Q: The target is a RES domain-containing protein from Sphingomonas.

Target sequence: MRLWRISDWLTLDGVGGLTVGGRWHHAGRPIVYAADSSALALLEVLVHQHRAVRPAPYQLLEVEAPDDLAITDWPAGQDQHDAPFTADWGDAFLRAATTPLARVPSVIAPASWNYLLNPLHPDAARVRIVQAARWPWDARLFGRG

Starting minibinder sequence: MELNDKAMEALIKRGKIPDKESIYIALKRAKKVNPEAAEIVEEILSNPNPTPEELDEVISYFKIQGGGIIF

A: Every structure and outcome here is a prediction, and none rests on measured binding.

Q: How does the binder fare with R29L/D56S? Its R29, in helix 2, rests against target W9, while D56, in helix 4, grazes target H50.

A: Predicted binding is weaker, so the starting design remains the baseline. The variant cannot be placed reliably on the target. Arginine may lie along the tryptophan ring better than leucine does, but either substitution could be responsible.

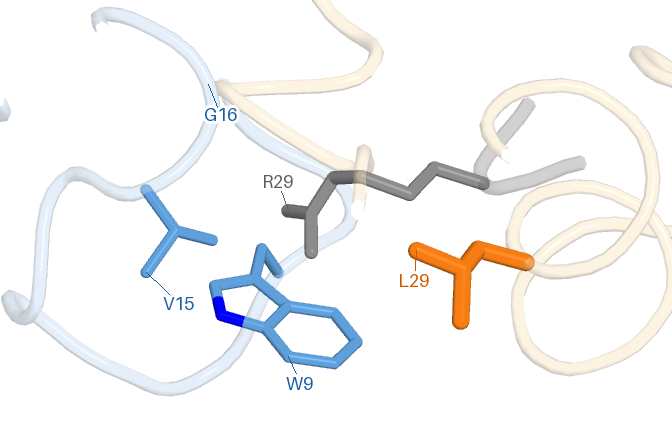
R29L near target W9, V15 and G16, with the old side chain gray, the new one orange and target residues blue. Here and below, any dashes link polar atoms that lie close in one sampled model; the text counts only contacts that most of the models share.

Q: What about G68Y/I69N, in the binder's tail loop? G68 brushes target R5, S7 and W9. I69 contacts target I6 and V45, and its backbone hydrogen-bonds to target R5.

A: This design comes out behind in the prediction, with no dependable binding geometry. Tyrosine adds bulk and asparagine makes a hydrophobic contact polar, either of which might unseat the tail.

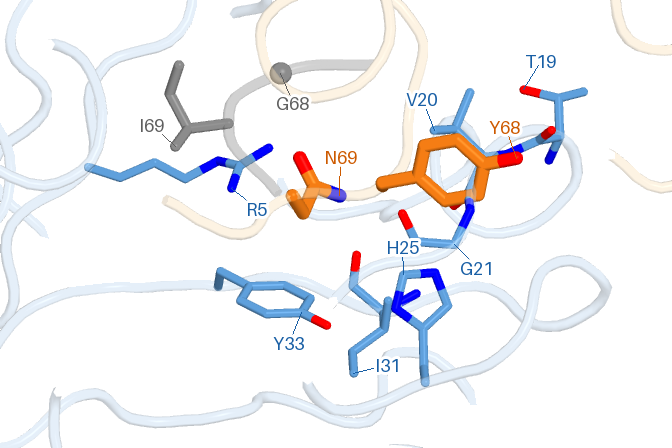
G68Y/I69N laid onto the baseline's pose, near target R5, V20, H25 and Y33.

Q: And G68V/F71R? Binder G68 makes only light contacts, but the terminal F71 sits against target Y33, A34, E44 and N114 and shares a backbone hydrogen bond with target R23.

A: Predicted affinity falls, and the new contacts are uncertain. A positive charge may be unwelcome near target R23, although its effect cannot be separated from the valine's.

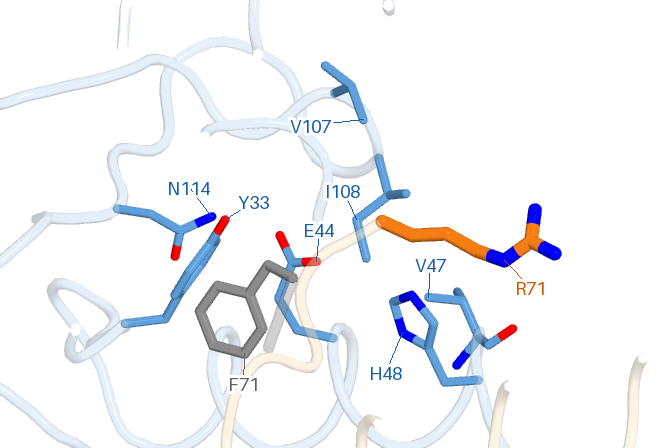
F71R laid onto the baseline's pose, near target Y33, E44, H48 and N114.

Q: D56Y/I64H changes helix 4, where D56 skims target H50 and I64 leans on target H48 and Q49. What follows?

A: The predicted effect is negative, and no clear placement emerges. The more polar histidine may be a poor replacement for isoleucine, or the tyrosine may be too large.

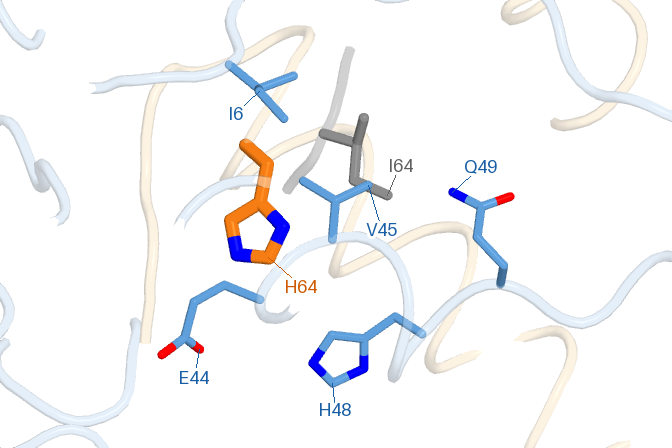
I64H beside target V45, H48 and Q49.

Q: What does I69V/I70P do? Binder I69 touches target R5, I6 and V45, and I70 lies against target V20, H25 and Y33.

A: Predicted binding is reduced, with the complex too uncertain to read. Proline restricts the backbone and removes an amide hydrogen, which could distort the tail, though the shorter valine might also contribute.

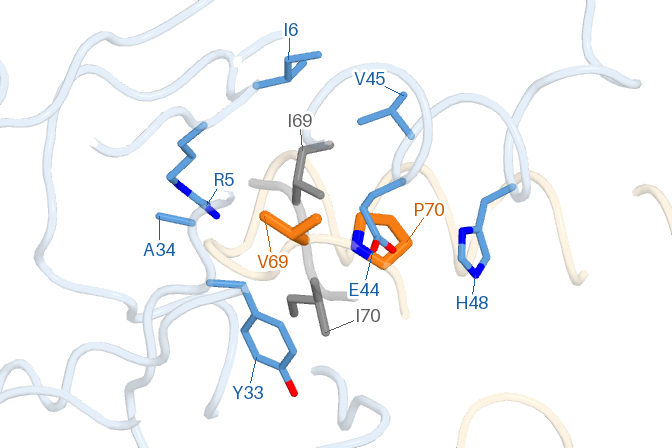
I69V/I70P among target R5, I6, Y33 and V45.

Q: How about F62W/K63M, in helix 4? F62 just reaches target V20, and K63 rests on it.

A: The design falls behind the baseline in the prediction. It has no trustworthy placement, so contacts cannot tell us whether the larger ring or the lost charge matters.

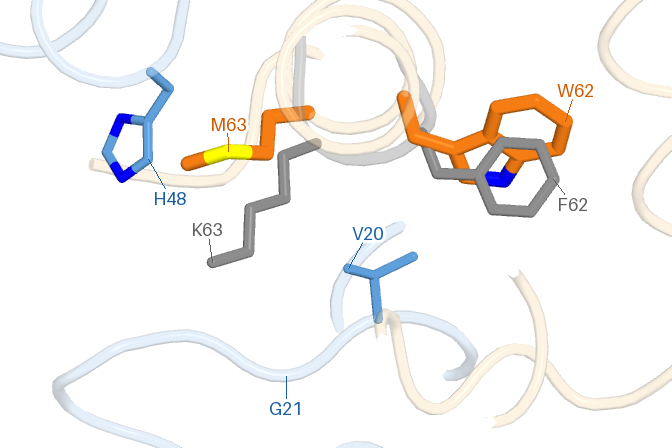
F62W/K63M near target V20, G21 and H48.

Q: What happens with I17V/I70P? Binder loop residue I17 grazes target T19, while I70 contacts target V20, H25 and Y33.

A: Predicted affinity drops, and the binding geometry is again unresolved. Both designs with proline at binder position 70 lose ground, which casts suspicion on it, although neither tests it alone.

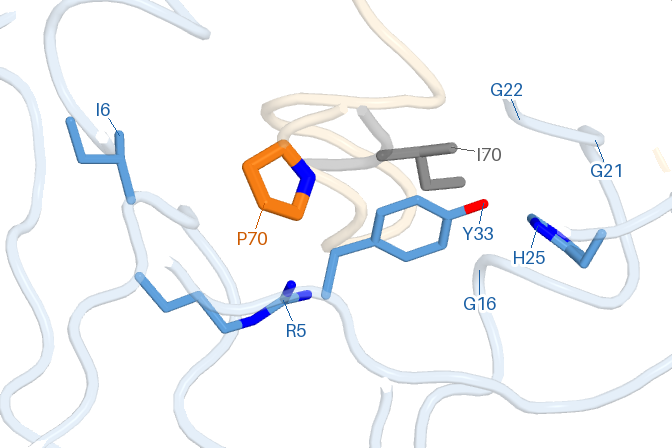
I70P near target G21, G22, H25 and Y33.

Q: And G68V/I69V? Binder G68 lightly touches target R5, S7 and W9, and I69 has its backbone bond to target R5 and contacts with I6 and V45.

A: Predicted binding is stronger, and this becomes the baseline. Binder V68 settles against target G16, while V69 keeps only faint contacts. Binder K16 gains hydrogen bonds to the backbone of target G21 and G22, whereas binder I70 leaves target V20 and H25, and F71 leaves target A34. The tail seems to find a better overall fit. Each valine also appears in a losing design, so its partner substitution evidently matters.

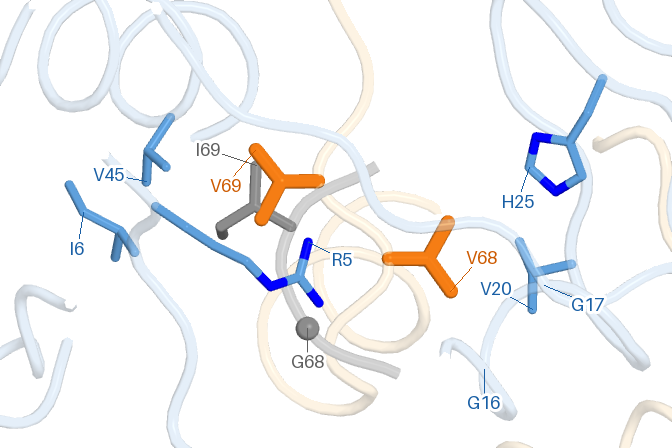
G68V/I69V near target R5, I6, G16 and V45.

Q: With both valines kept, what does I17L/E54Q do? Binder I17 skims target T19 and V20, and E54, in helix 4, has no consistent target contact.

A: The predicted effect is negative. Binder L17 grazes only target T19, Q54 still has no steady partner, and K16 loses its bonds to target G21 and G22. The leucine's different branching may shift the neighboring lysine.

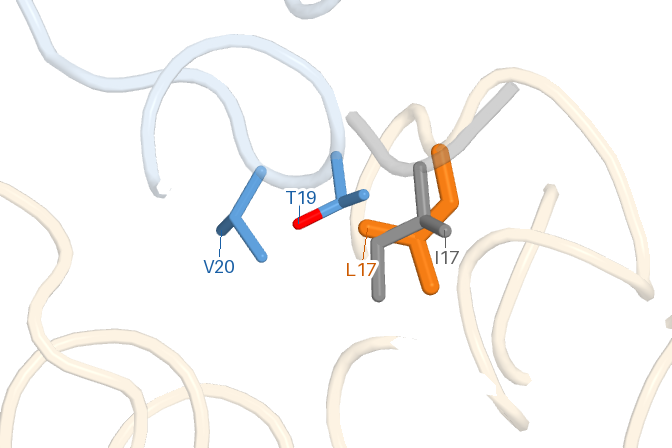
I17L beside target T19 and V20.

Q: What about A26K/R29V, in helix 2? A26 lightly touches target T19 and V20, and R29 lies against target W9 and G16.

A: Predicted affinity falls. Binder K26 hydrogen-bonds to target T19 and the G16 backbone, and V29 still meets target W9. The binder shifts, however, gaining contacts with target T19, W9 and A56 but losing its K16 bonds. The new interactions may not repay that displacement.

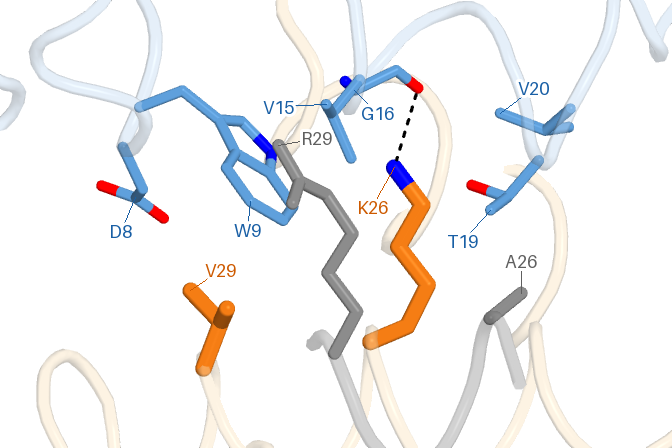
A26K/R29V near target W9, G16 and T19.

Q: How does S22Y/E54Q fare? Binder S22, in helix 2, sits against target T19, while E54 has no regular partner on the target.

A: It comes out far behind in the prediction, without a reliable placement. Tyrosine may not fit where serine approaches the target, but E54Q is now in two losing designs and could share the blame.

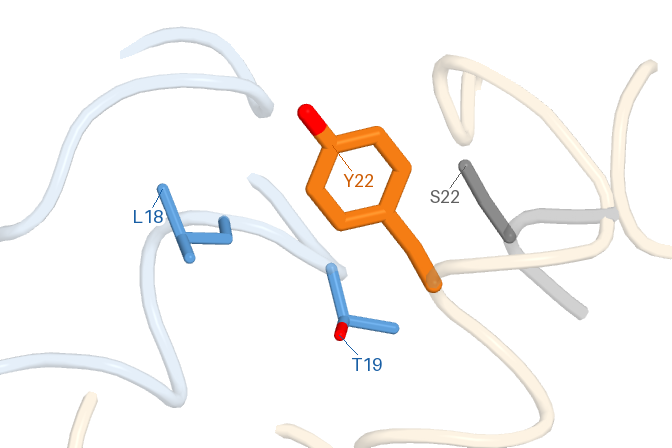
S22Y beside target L18 and T19.

Q: And I40Y/V68L? Binder I40, in helix 3, brushes target A52, and V68 rests on target G16.

A: Predicted binding is reduced. Binder Y40 meets target V53 and L68 reaches target V20 as well as G16, but the binder's K16 bonds disappear. The larger side chains may add local contact at the expense of fit elsewhere.

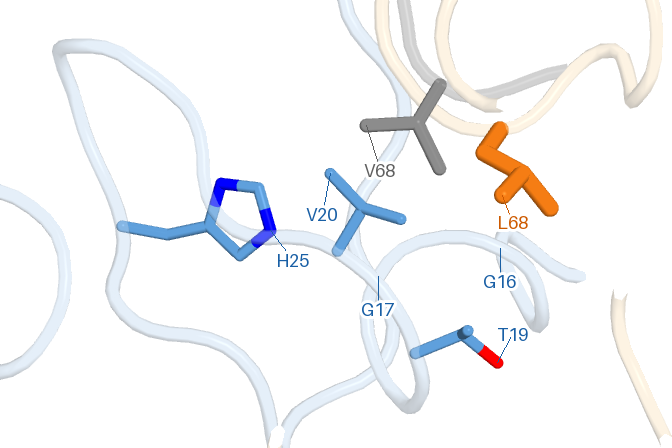
V68L near target G16, V20 and H25.

Q: What does I70A/F71E do? Binder I70 now only grazes target G22, R23, Y33 and E44. F71 contacts target Y33, E44 and N114, with its backbone bonded to target R23.

A: Predicted affinity rises sharply, giving a new baseline. Binder A70 tucks against target Y33 and N114. E71 forms a salt bridge with target R23, touches and hydrogen-bonds to target H48, and bonds through its backbone to target E44 and V107. Binder V68 gains target H25 and Y33, and P18 gains target T19.

Plausibly, the small alanine lets the tail reseat while glutamate finds complementary polar partners, but neither is tested alone. The binder's K16 bonds vanish here too, so they are not essential.

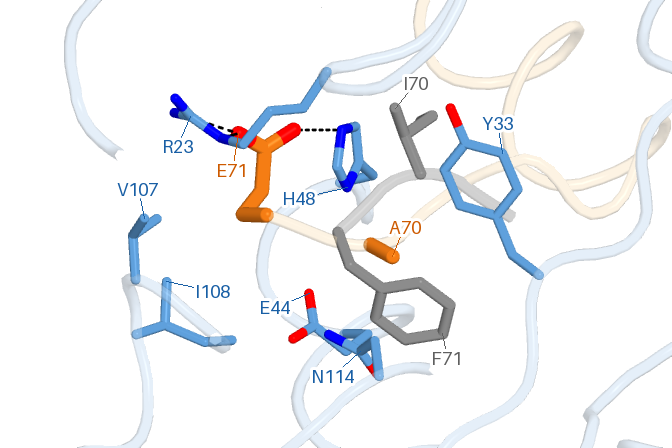
I70A/F71E among target R23, Y33, E44, H48, V107 and N114.

Q: From that baseline, what about G66H/V68W? Binder G66, at the end of helix 4, skims target R5 and G16, and V68 lies against target H25 and Y33.

A: Predicted binding is much weaker, and no dependable arrangement emerges. Two bulky rings may crowd this stretch, or losing glycine may hinder the turn into the tail.

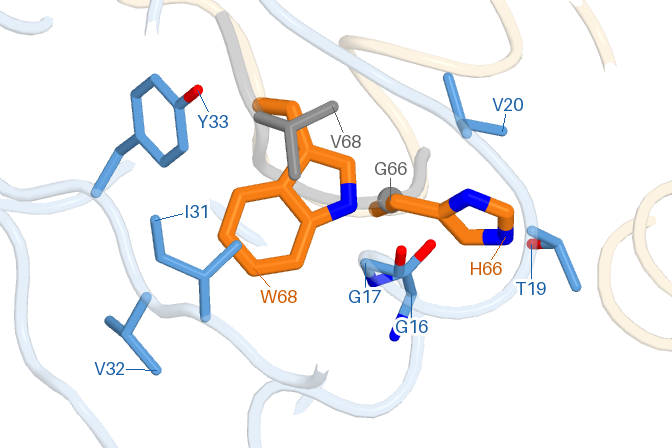
G66H/V68W near target G16, V20, I31 and Y33.

Q: And V69N/E71F? Binder V69 contacts target E44, V45 and H48, while E71 has its salt bridge to target R23 and bonds to E44, H48 and V107.

A: The predicted effect is strongly negative. Binder N69 bonds to the target's E44 backbone and touches H48, but loses V45. F71 keeps the bond to target E44 and lies against V47, H48, V107 and I108, giving up the salt bridge and the other hydrogen bonds. Binder A70 also loses target N114. Hydrophobic contact seems a poor substitute for the glutamate's network, though asparagine may cost something too.

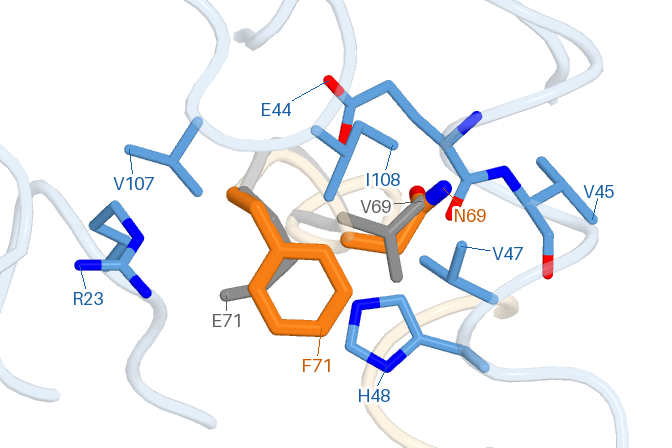
V69N/E71F among target R23, E44, V45, H48 and V107.

Q: How does K16R/G67D do? Both are binder loop positions: K16 now brushes target A27, and the G67 backbone bonds to target R5.

A: The design comes out behind in the prediction. Binder D67 keeps that bond and adds a salt bridge to target R5 and a hydrogen bond to S7, while R16 grazes target H26, A27 and P84. Binder F62 replaces K63 against target V20, and the V69 backbone bonds to target H48. These contacts do not explain the loss; perhaps the tail needs glycine's backbone freedom.

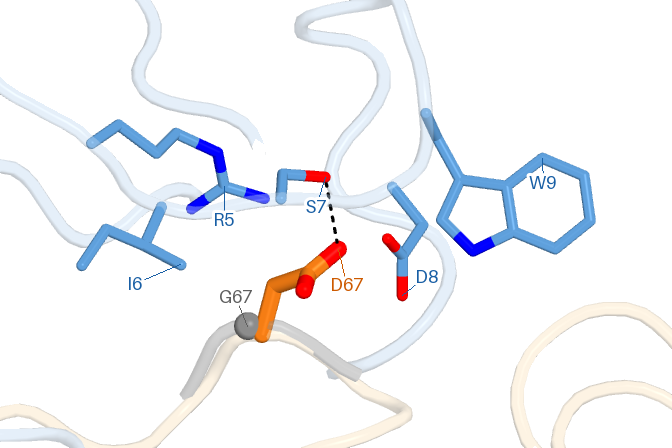
G67D beside target R5, S7 and W9.

Q: What about A26S/A30L, in helix 2? A26 just reaches target T19, and A30 has no consistent target contact.

A: Predicted binding is improved, and both substitutions join the baseline. Binder S26 hydrogen-bonds to target T19, while L30 has no steady target partner. The binder's Q65 backbone gains a bond to target W9, though K63 leaves target V20 and E71 sits less snugly against target H48. Serine may supply a bond with little added bulk, but leucine could also help by supporting the binder's fold.

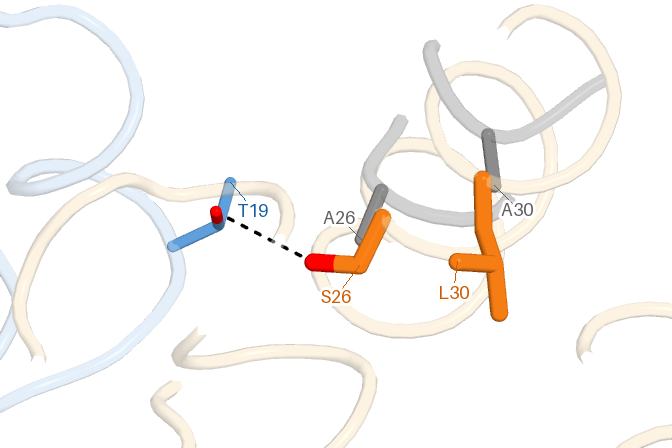
A26S/A30L with target T19.

Q: And V69I/A70L? Binder V69 rests against target E44, V45 and H48, and A70 against target Y33 and N114.

A: Predicted affinity falls. Binder I69 touches target V45 and H48, with a backbone bond to the latter. L70 adds target A34 and E44 to the alanine's contacts, and binder K63 regains target V20. The contacts offer no clear cause, though the extra bulk may strain the tail's fit.

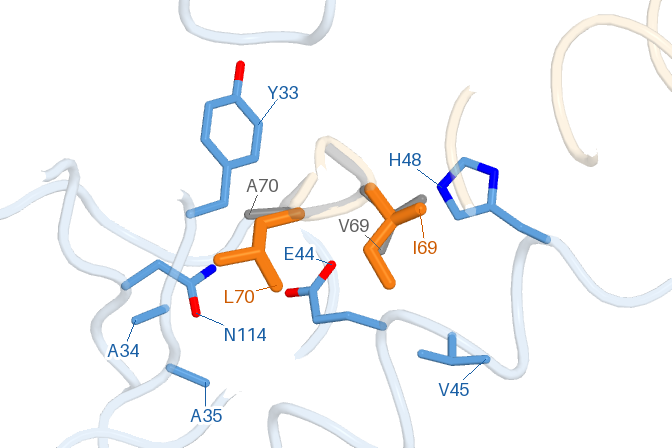
V69I/A70L among target Y33, A34, E44, V45, H48 and N114.

Q: Which design is best overall?

A: The one carrying A26S/A30L/G68V/I69V/I70A/F71E. Its predicted binding is far stronger than the starting design's, and its interface is modelled with confidence.

Final sequence: MELNDKAMEALIKRGKIPDKESIYISLKRLKKVNPEAAEIVEEILSNPNPTPEELDEVISYFKIQGGVVAE

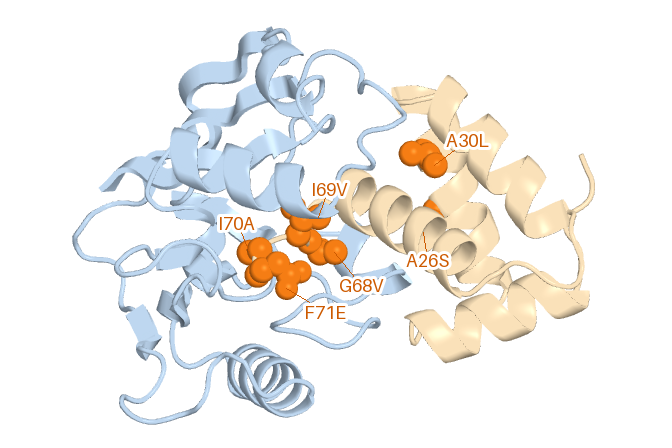
The whole final complex, with the target pale blue, the binder pale orange and side chains that differ from the start as orange spheres.

Q: What does this target want from a binder?

A: The predictions favor a compact tail with an acidic tip. On the binder, that means glycine at 67, bonding through its backbone to target R5; valine at 68 against target H25 and Y33; valine at 69 against target E44, V45 and H48; alanine at 70 against target Y33 and N114; and glutamate at 71, pairing with target R23 and H48.

Elsewhere, the favored design gathers binder P18, S22, I25 and a hydrogen-bonding S26 around target T19, and sets binder R29, K32 and V33 against target W9. In helix 4, E57 meets target H50, while S60 and I64 meet target H48.

Because the substitutions come in pairs, individual preferences are inferences. With that caution, the predictions argue against bulky residues at binder positions 22, 66 and 68, aspartate at 67, asparagine at 69, proline or leucine at 70, and arginine or a return to phenylalanine at 71. They favor side chains that fit together over those that simply add contacts.